Mutating a minibinder against a bacterial four-helix bundle protein

The target is a bacterial four-helix bundle protein, or possibly one domain of it: MDFEQLDVWKRSARLSAELYRHFADSRDFGFKDQITRSGLSVPSNIAEGMARLTIRDRTKFLYIAKGSCAELRTQVYIGMEIGYIEREKGNLWVVETKNIAAMLTGLIRKQSDFG

The starting design is a 94-residue minibinder: SKEEEKELEKLLEELLEVIEKIRKKFKEGDFDVAEEVAEAQAIIEEILERFPEYFDEDSHEYAALMYADPDDEDDVDFLYEAVKHLLKKLRKRQ

Backbone model:
């Protein structure tokens, strides 16, 4: 299955683009670089995992993507605290990172043969 | 060997019991699971270190043992499913 067809990839790619647009004019280059990198890592690792031939490699990259979700969620919480992200938008992003993380585990579970 | 399979079965049963405790706590809204998580991780480490020949490294149950975080509500369910599956397979071999 091509990764472009996965809802989890589409949503994580959209979230990544939103982060880049939000921080386009930020002068805190360190924070901007870290949060946009974390956000971009999610769809990138999903795509990498789905291109792999083995279950081991695929699952590894999907869990790397899930780890990037947690990293991004942390940075969103910090961004809200320091005023870089409005509370309403930040709360929506937090919920989305949790949804994406759950979808990643759901994808791995759906593909497992535990029957 | 039969002795190794029995020992592996016992470790998997112990792991399942700890995982069930974590899952029950999560369902009750209790997230104080650090002790249980540490116990689960120690058992997983022992299983993987002592019985590597019993696992297909290209399998979802191996991936669950290697990557699932028992402190994560979705991951612990994946781990639970994998351990139950492993026990079923091991018991059928006997």
């Amino acid at each position: 299955m091509d990764f472009e067809q996965l809802d989890v990839w589409k949503r994580s790619a959209r979230l990544s683009a939103e982060l880049y647009r939000h921080f386009a004019d930020s002068r805190d280059f360190g924070f901007k670089d870290q949060i946009t990198r974390s956000g971009l890592s999610v769809p990138s690792n999903i795509a990498e995992g789905m291109a792999r031939l083995t279950i081991r490699d695929r699952t590894k990259f999907l869990y790397i993507a899930k780890g990037s979700c947690a990293e991004l969620r942390t940075q969103v919480y910090i961004g809200m605290e320091i005023g870089y992200i409005e509370r309403e938008k930040g709360n929506l992003w937090v919920v989305e990172t949790k949804n994406i993380a759950a979808m990643l585990t759901g994808l791995i579970r759906k593909q497992s043969d535990f029957g | 060997s039969k002795e190794e399979e029995k020992e592996l079965e016992k470790l998997l049963e112990e792991l399942l019991e700890v995982i069930e405790k974590i899952r029950k706590k999560f369902k009750e809204g209790d997230f104080d699971v650090a002790e249980e998580v540490a116990e689960a991780q120690a058992i997983i480490e022992e299983i993987l270190e002592r019985f590597p020949e019993y696992f297909d490294e290209d399998s979802h149950e191996y991936a669950a043992l290697m990557y699932a975080d028992p402190d994560d509500e979705d991951d612990v369910d994946f781990l639970y499913e994998a351990v139950k599956h492993l026990l079923k397979k091991l018991r059928k071999r006997q």

The site spans two largely helical stretches of the target, Thr54 to Lys66 and Ala102 to Gln111, and the tail ending in Phe114 and Gly115. Binder helices 3 and 4 and their adjoining loops face it. All structures here are computed, and every outcome comes from a predicted interface score, with nothing measured. Each trial mutates the best binder so far, called the parent.

1. Q: In the loop before helix 3, Glu57 forms a salt bridge with target Arg56, and Ser59 grazes target Ile55. What does Glu57→His/Ser59→Arg do? A: It is predicted to destabilize the complex greatly, and the parent stays. No reliable binding arrangement emerges. Removing an acid and adding a base near a target arginine is plausibly unfavorable, though neither mutation is tested alone.

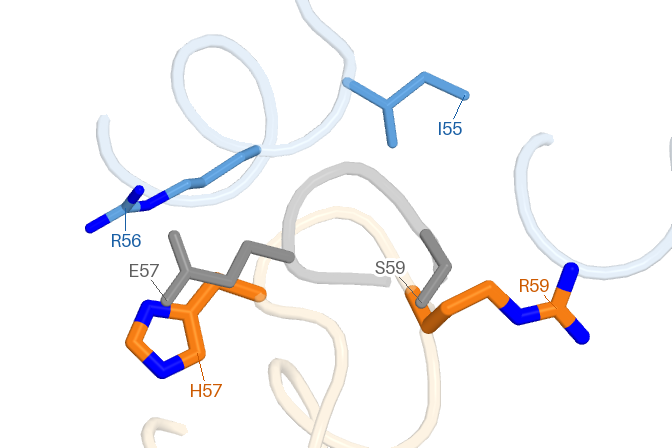
Glu57→His/Ser59→Arg near target Ile55 and Arg56, with old side chains gray, new ones orange and target residues blue. Throughout, dashed lines are the polar contacts of just the one model drawn; the discussion ignores those that don't recur across predictions.

2. Q: Glu81 in helix 4 pairs with target Arg109 and rests against target Phe114. How does Glu81→Asp fare? A: It is about level by the score and is not adopted. Aspartate keeps both contacts, suggesting that either acid can reach.

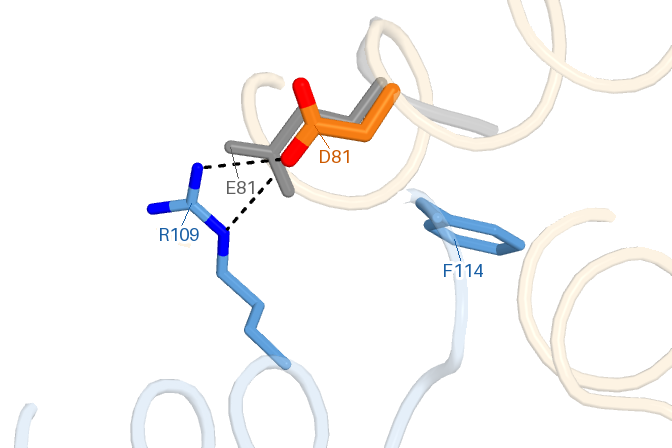
Glu81→Asp with target Arg109 and Phe114.

3. Q: Next to the Glu57 salt bridge, binder Asp58 touches target Thr54 and Ile55 and hydrogen-bonds to the target backbone at Ile55 and Arg56. Asp74 in helix 4 meets target Ala102 and Thr105. What follows from Glu57→Gln/Asp58→Glu/Asp74→Lys? A: This is a far poorer predicted binder, and it is dropped. Its placement is uncertain. The lost charge at 57, extra length at 58 and reversed charge at 74 could each contribute.

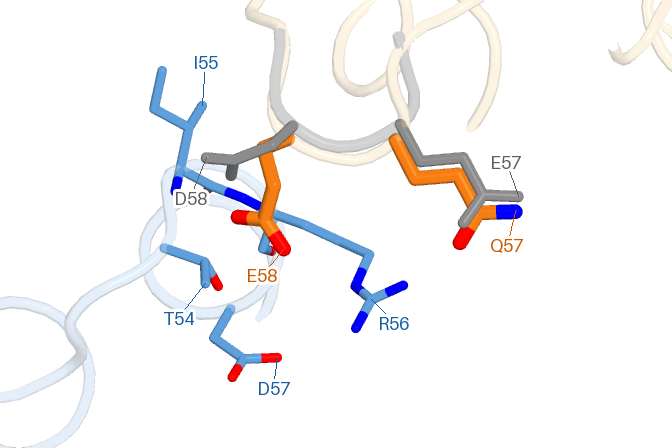
Asp58→Glu/Glu57→Gln overlaid on the parent's pose, with target Thr54, Ile55, Arg56 and Asp57.

4. Q: Glu57→Ser/Ala68→Val changes the partner of target Arg56 and a loop residue that skims target Tyr63. What happens? A: The variant is far inferior by the score, so the parent stands. No dependable complex is modelled. Serine cannot form the salt bridge, a likely cost, although valine may also matter.

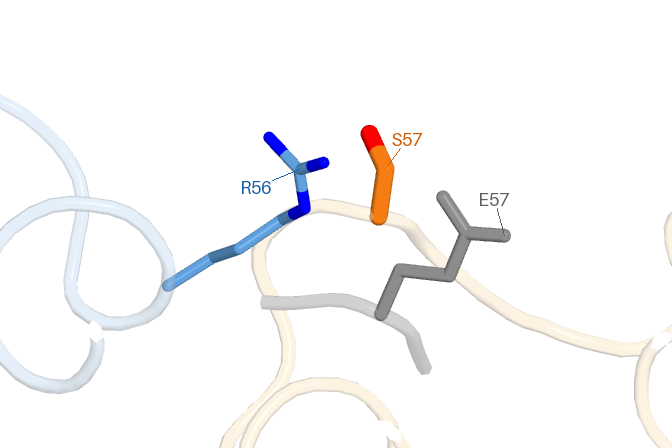
Glu57→Ser beside target Arg56.

5. Q: His60 in helix 3 lies against target Ile55, Gln111, Ser112 and Phe114. What is the effect of His60→Leu? A: It is predicted to stabilize the complex greatly, and the variant becomes the parent. Leucine keeps only the Phe114 contact, but binder Glu61 gains a hydrogen bond to the backbone of target Gly115, while binder Tyr62 and Tyr67 reach target Arg56 and Thr59, respectively. A nonpolar side chain probably suits the phenyl ring and lets the helix settle better.

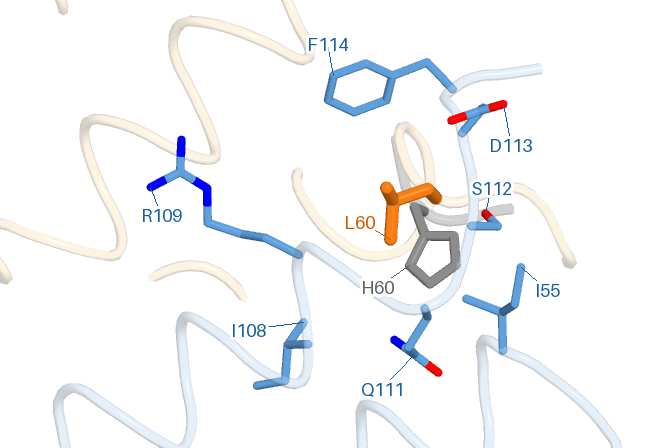
His60→Leu among target Ile55, Gln111, Ser112 and Phe114.

6. Q: With Glu57 paired to target Arg56 and Leu60 against target Phe114, how does Glu57→Lys/Leu60→Met compare? A: It is a much poorer predicted binder and is discarded. The chains have no convincing arrangement. Repulsion between lysine and arginine is a reasonable explanation, while methionine's share is unknown.

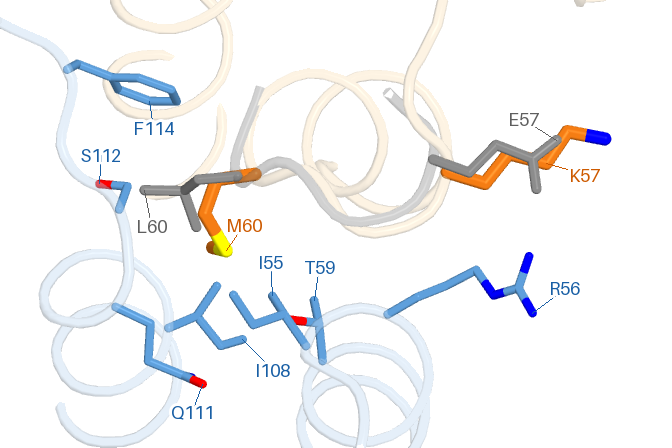
Leu60→Met/Glu57→Lys near target Ile55, Arg56 and Phe114.

7. Q: Tyr62 in helix 3 leans on target Arg56. What does Tyr62→Gln bring? A: The result is inferior by the score, and tyrosine stays. Glutamine hardly reaches the arginine, which binder Met66 now touches, and binder Glu61 loses its hydrogen bond to target Gly115. The broad aromatic ring may support the arginine better than a flexible amide.

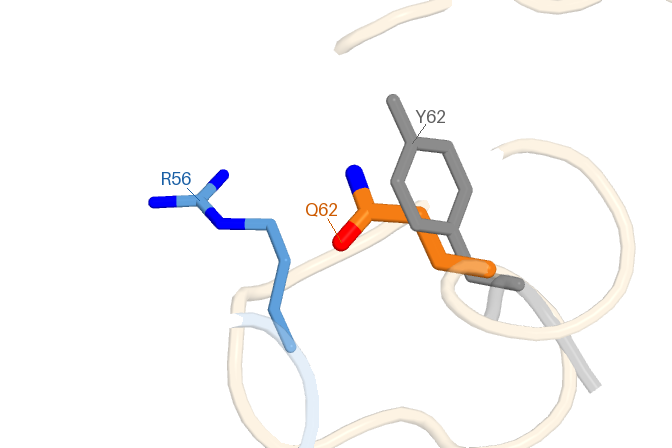
Tyr62→Gln beside target Arg56.

8. Q: Glu57→Trp/Leu60→Lys/Ala68→Leu replaces residues that pair with target Arg56, contact target Phe114 and brush target Tyr63, respectively. How does the complex respond? A: The set is predicted to destabilize it severely, leaving the parent in place. The binder cannot be positioned reliably. Losing the acid and placing a charge beside the phenyl ring are both plausible causes.

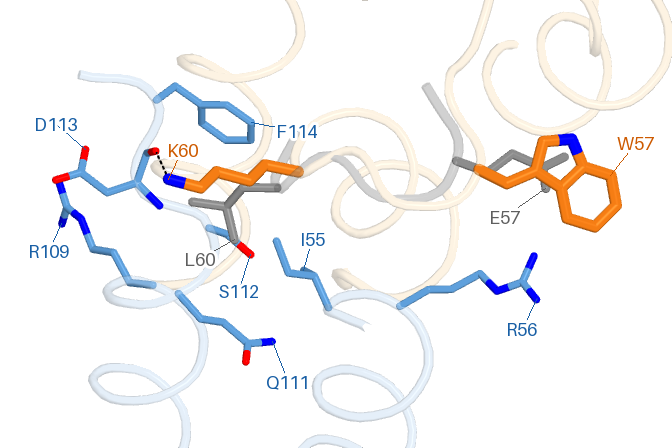
Leu60→Lys/Glu57→Trp near target Ile55, Arg56, Arg109 and Phe114.

9. Q: In this parent, Glu81 touches target Phe114 but lacks its earlier salt bridge. His85, a turn along helix 4, touches the same ring and hydrogen-bonds to the backbone of target Gly115. What comes of Glu81→Asp/His85→Tyr? A: It gives a better predicted binder, and both mutations carry forward. Asp81 pairs with target Arg109 and still meets Phe114, while Tyr85 lies against target Phe114 and Gly115. Trial 2 suggests that tyrosine supplies the gain, but that parent already had the salt bridge, so the credit remains unresolved.

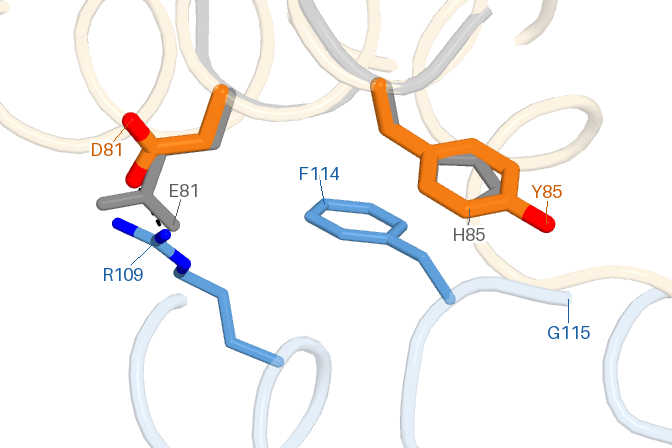
His85→Tyr/Glu81→Asp with target Arg109, Phe114 and Gly115.

10. Q: Asp75 in helix 4 sits against target Tyr63, hydrogen-bonds to it and to target Thr105, and forms a salt bridge with target Lys66. What does Asp75→Gln do? A: It is predicted to destabilize the complex sharply, and aspartate is retained. No trustworthy pose results. The longer, neutral glutamine probably cannot satisfy a polar cluster that fits a short carboxylate.

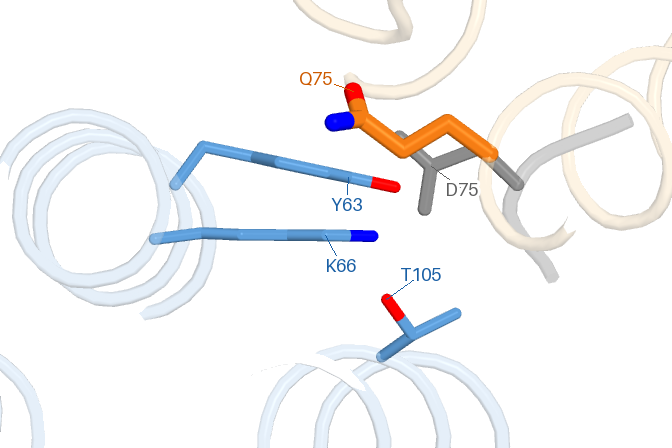
Asp75→Gln with target Tyr63, Lys66 and Thr105.

11. Q: Glu36 in helix 2 has no lasting target contact, while Leu60 and Asp81 both engage target Arg109 and Phe114. How does Glu36→Leu/Leu60→Glu/Asp81→Glu perform? A: By the score it is far inferior, and it is set aside. Its binding geometry is unresolved. Since glutamate is tolerated at 81 in earlier designs, suspicion falls mainly on the charge replacing nonpolar Leu60.

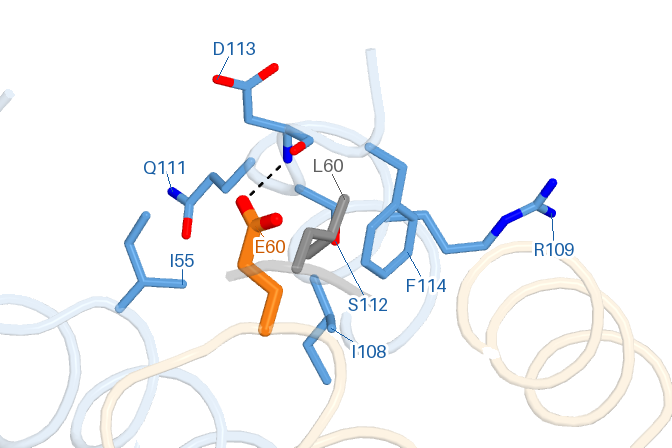
Leu60→Glu among target Ile55, Ile108, Arg109 and Phe114.

12. Q: Tyr85 covers target Phe114 and Gly115. What is the result of Tyr85→Ser? A: A poorer predicted binder, so the parent continues. Serine touches only Phe114, and binder Lys89 now meets Gly115. The small side chain likely offers the target's tail less surface than a ring does.

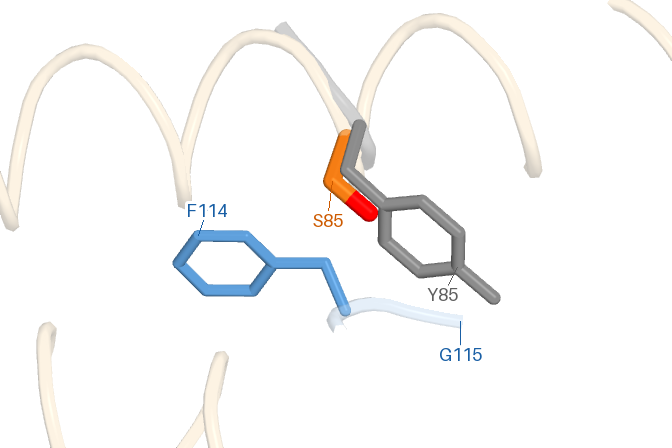
Tyr85→Ser with target Phe114 and Gly115.

13. Q: Leu15 in helix 1 and Glu45 in helix 2 make no persistent target contact, while Tyr67 in helix 3 meets target Thr59, Lys60 and Tyr63. How does Leu15→Ala/Glu45→Gln/Tyr67→His fare? A: It is superior by the score and becomes the parent. His67 keeps target Thr59 and Tyr63 but loses Lys60, and the other two positions stay off the interface. These contacts do not explain the gain.

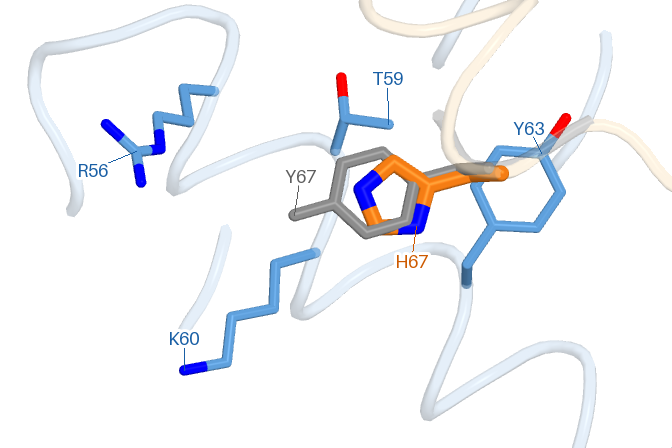
Tyr67→His with target Arg56, Thr59, Lys60 and Tyr63.

14. Q: Asp75 links target Tyr63, Lys66 and Thr105, and Ala82 in the same helix touches target Phe114. What follows from Asp75→Gly/Ala82→Ser? A: The pair is predicted to destabilize the complex heavily and is not kept. No clear docking emerges. Glycine removes the carboxylate and may loosen the helix, while serine's polarity could add a cost.

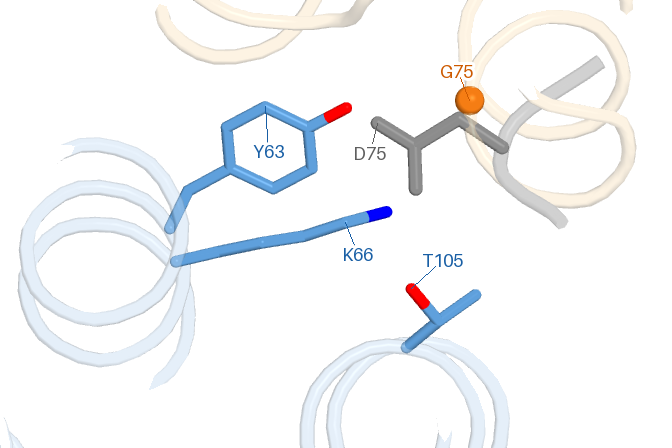
Asp75→Gly with target Tyr63, Lys66 and Thr105.

15. Q: His67 contacts target Thr59 and Tyr63, near the polar network of binder Asp75. What about His67→Tyr/Asp75→Ala? A: It is a far poorer predicted binder, and the parent remains. Tyr67 touches target Arg56, Thr59, Lys60 and Tyr63, but Ala75 merely rests on Tyr63. Binder Asp74 takes over target Lys66, and binder Tyr62 and Ala63 gain contacts, while Asp58 loses target Thr54 and Ile55. Tyr67 is tolerated in earlier parents, so losing the Asp75 network is probably the larger cost.

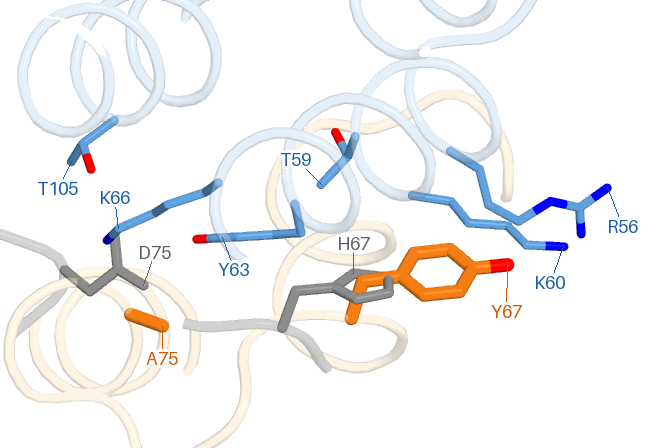
His67→Tyr/Asp75→Ala with target Arg56, Thr59, Lys60, Tyr63, Lys66 and Thr105.

16. Q: Ala63 in helix 3 sits against target Thr59. What does Ala63→Ile do? A: It is far inferior by the score, and alanine stays. The binder finds no well-defined position. The branched side chain probably crowds a spot where the helices approach closely.

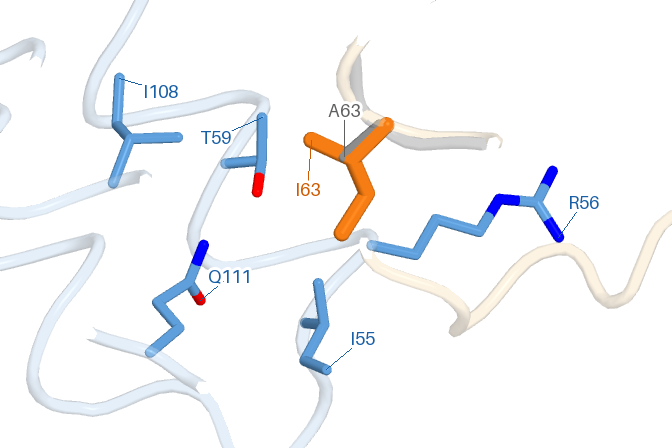
Ala63→Ile overlaid on the parent's pose, with target Ile55, Arg56, Thr59, Ile108 and Gln111.

The best design comes from trial 13. It carries Leu15→Ala/Glu45→Gln/His60→Leu/Tyr67→His/Glu81→Asp/His85→Tyr and is a far better predicted binder than the start: SKEEEKELEKLLEEALEVIEKIRKKFKEGDFDVAEEVAEAQAIIQEILERFPEYFDEDSLEYAALMHADPDDEDDVDFLYDAVKYLLKKLRKRQ

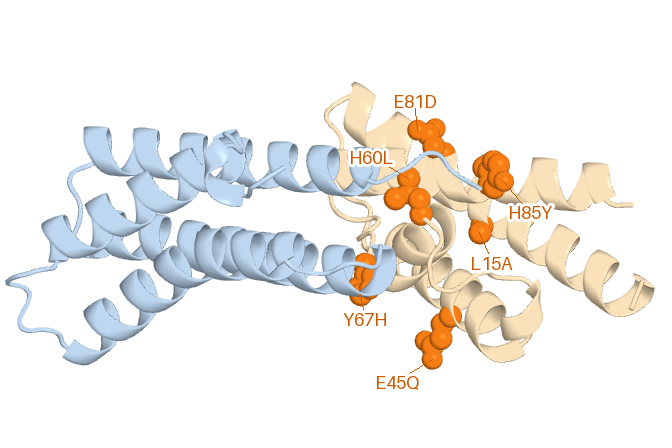
The final complex, with the target pale blue, the binder pale orange and side chains that differ from the start as orange spheres.

The predictions favor a binder that meets this target's basic residues with acids. The clearest case is binder Asp75, whose short carboxylate joins target Tyr63, Lys66 and Thr105. Glu57 opposite target Arg56 and Asp58 against the neighboring backbone also appear valuable, although they are changed only alongside other mutations. Either acid at binder position 81 can pair with target Arg109.

Around target Phe114, the predictions favor nonpolar and aromatic surface: leucine at binder position 60 and tyrosine at 85, alongside Phe78 and Ala82. They also prefer tyrosine to glutamine at 62 and a small alanine at 63, opposite target Thr59. They argue against removing the acid at 75 or adding bulk at 63 and, less directly, against losing the acid at 57 or placing a charge at 60.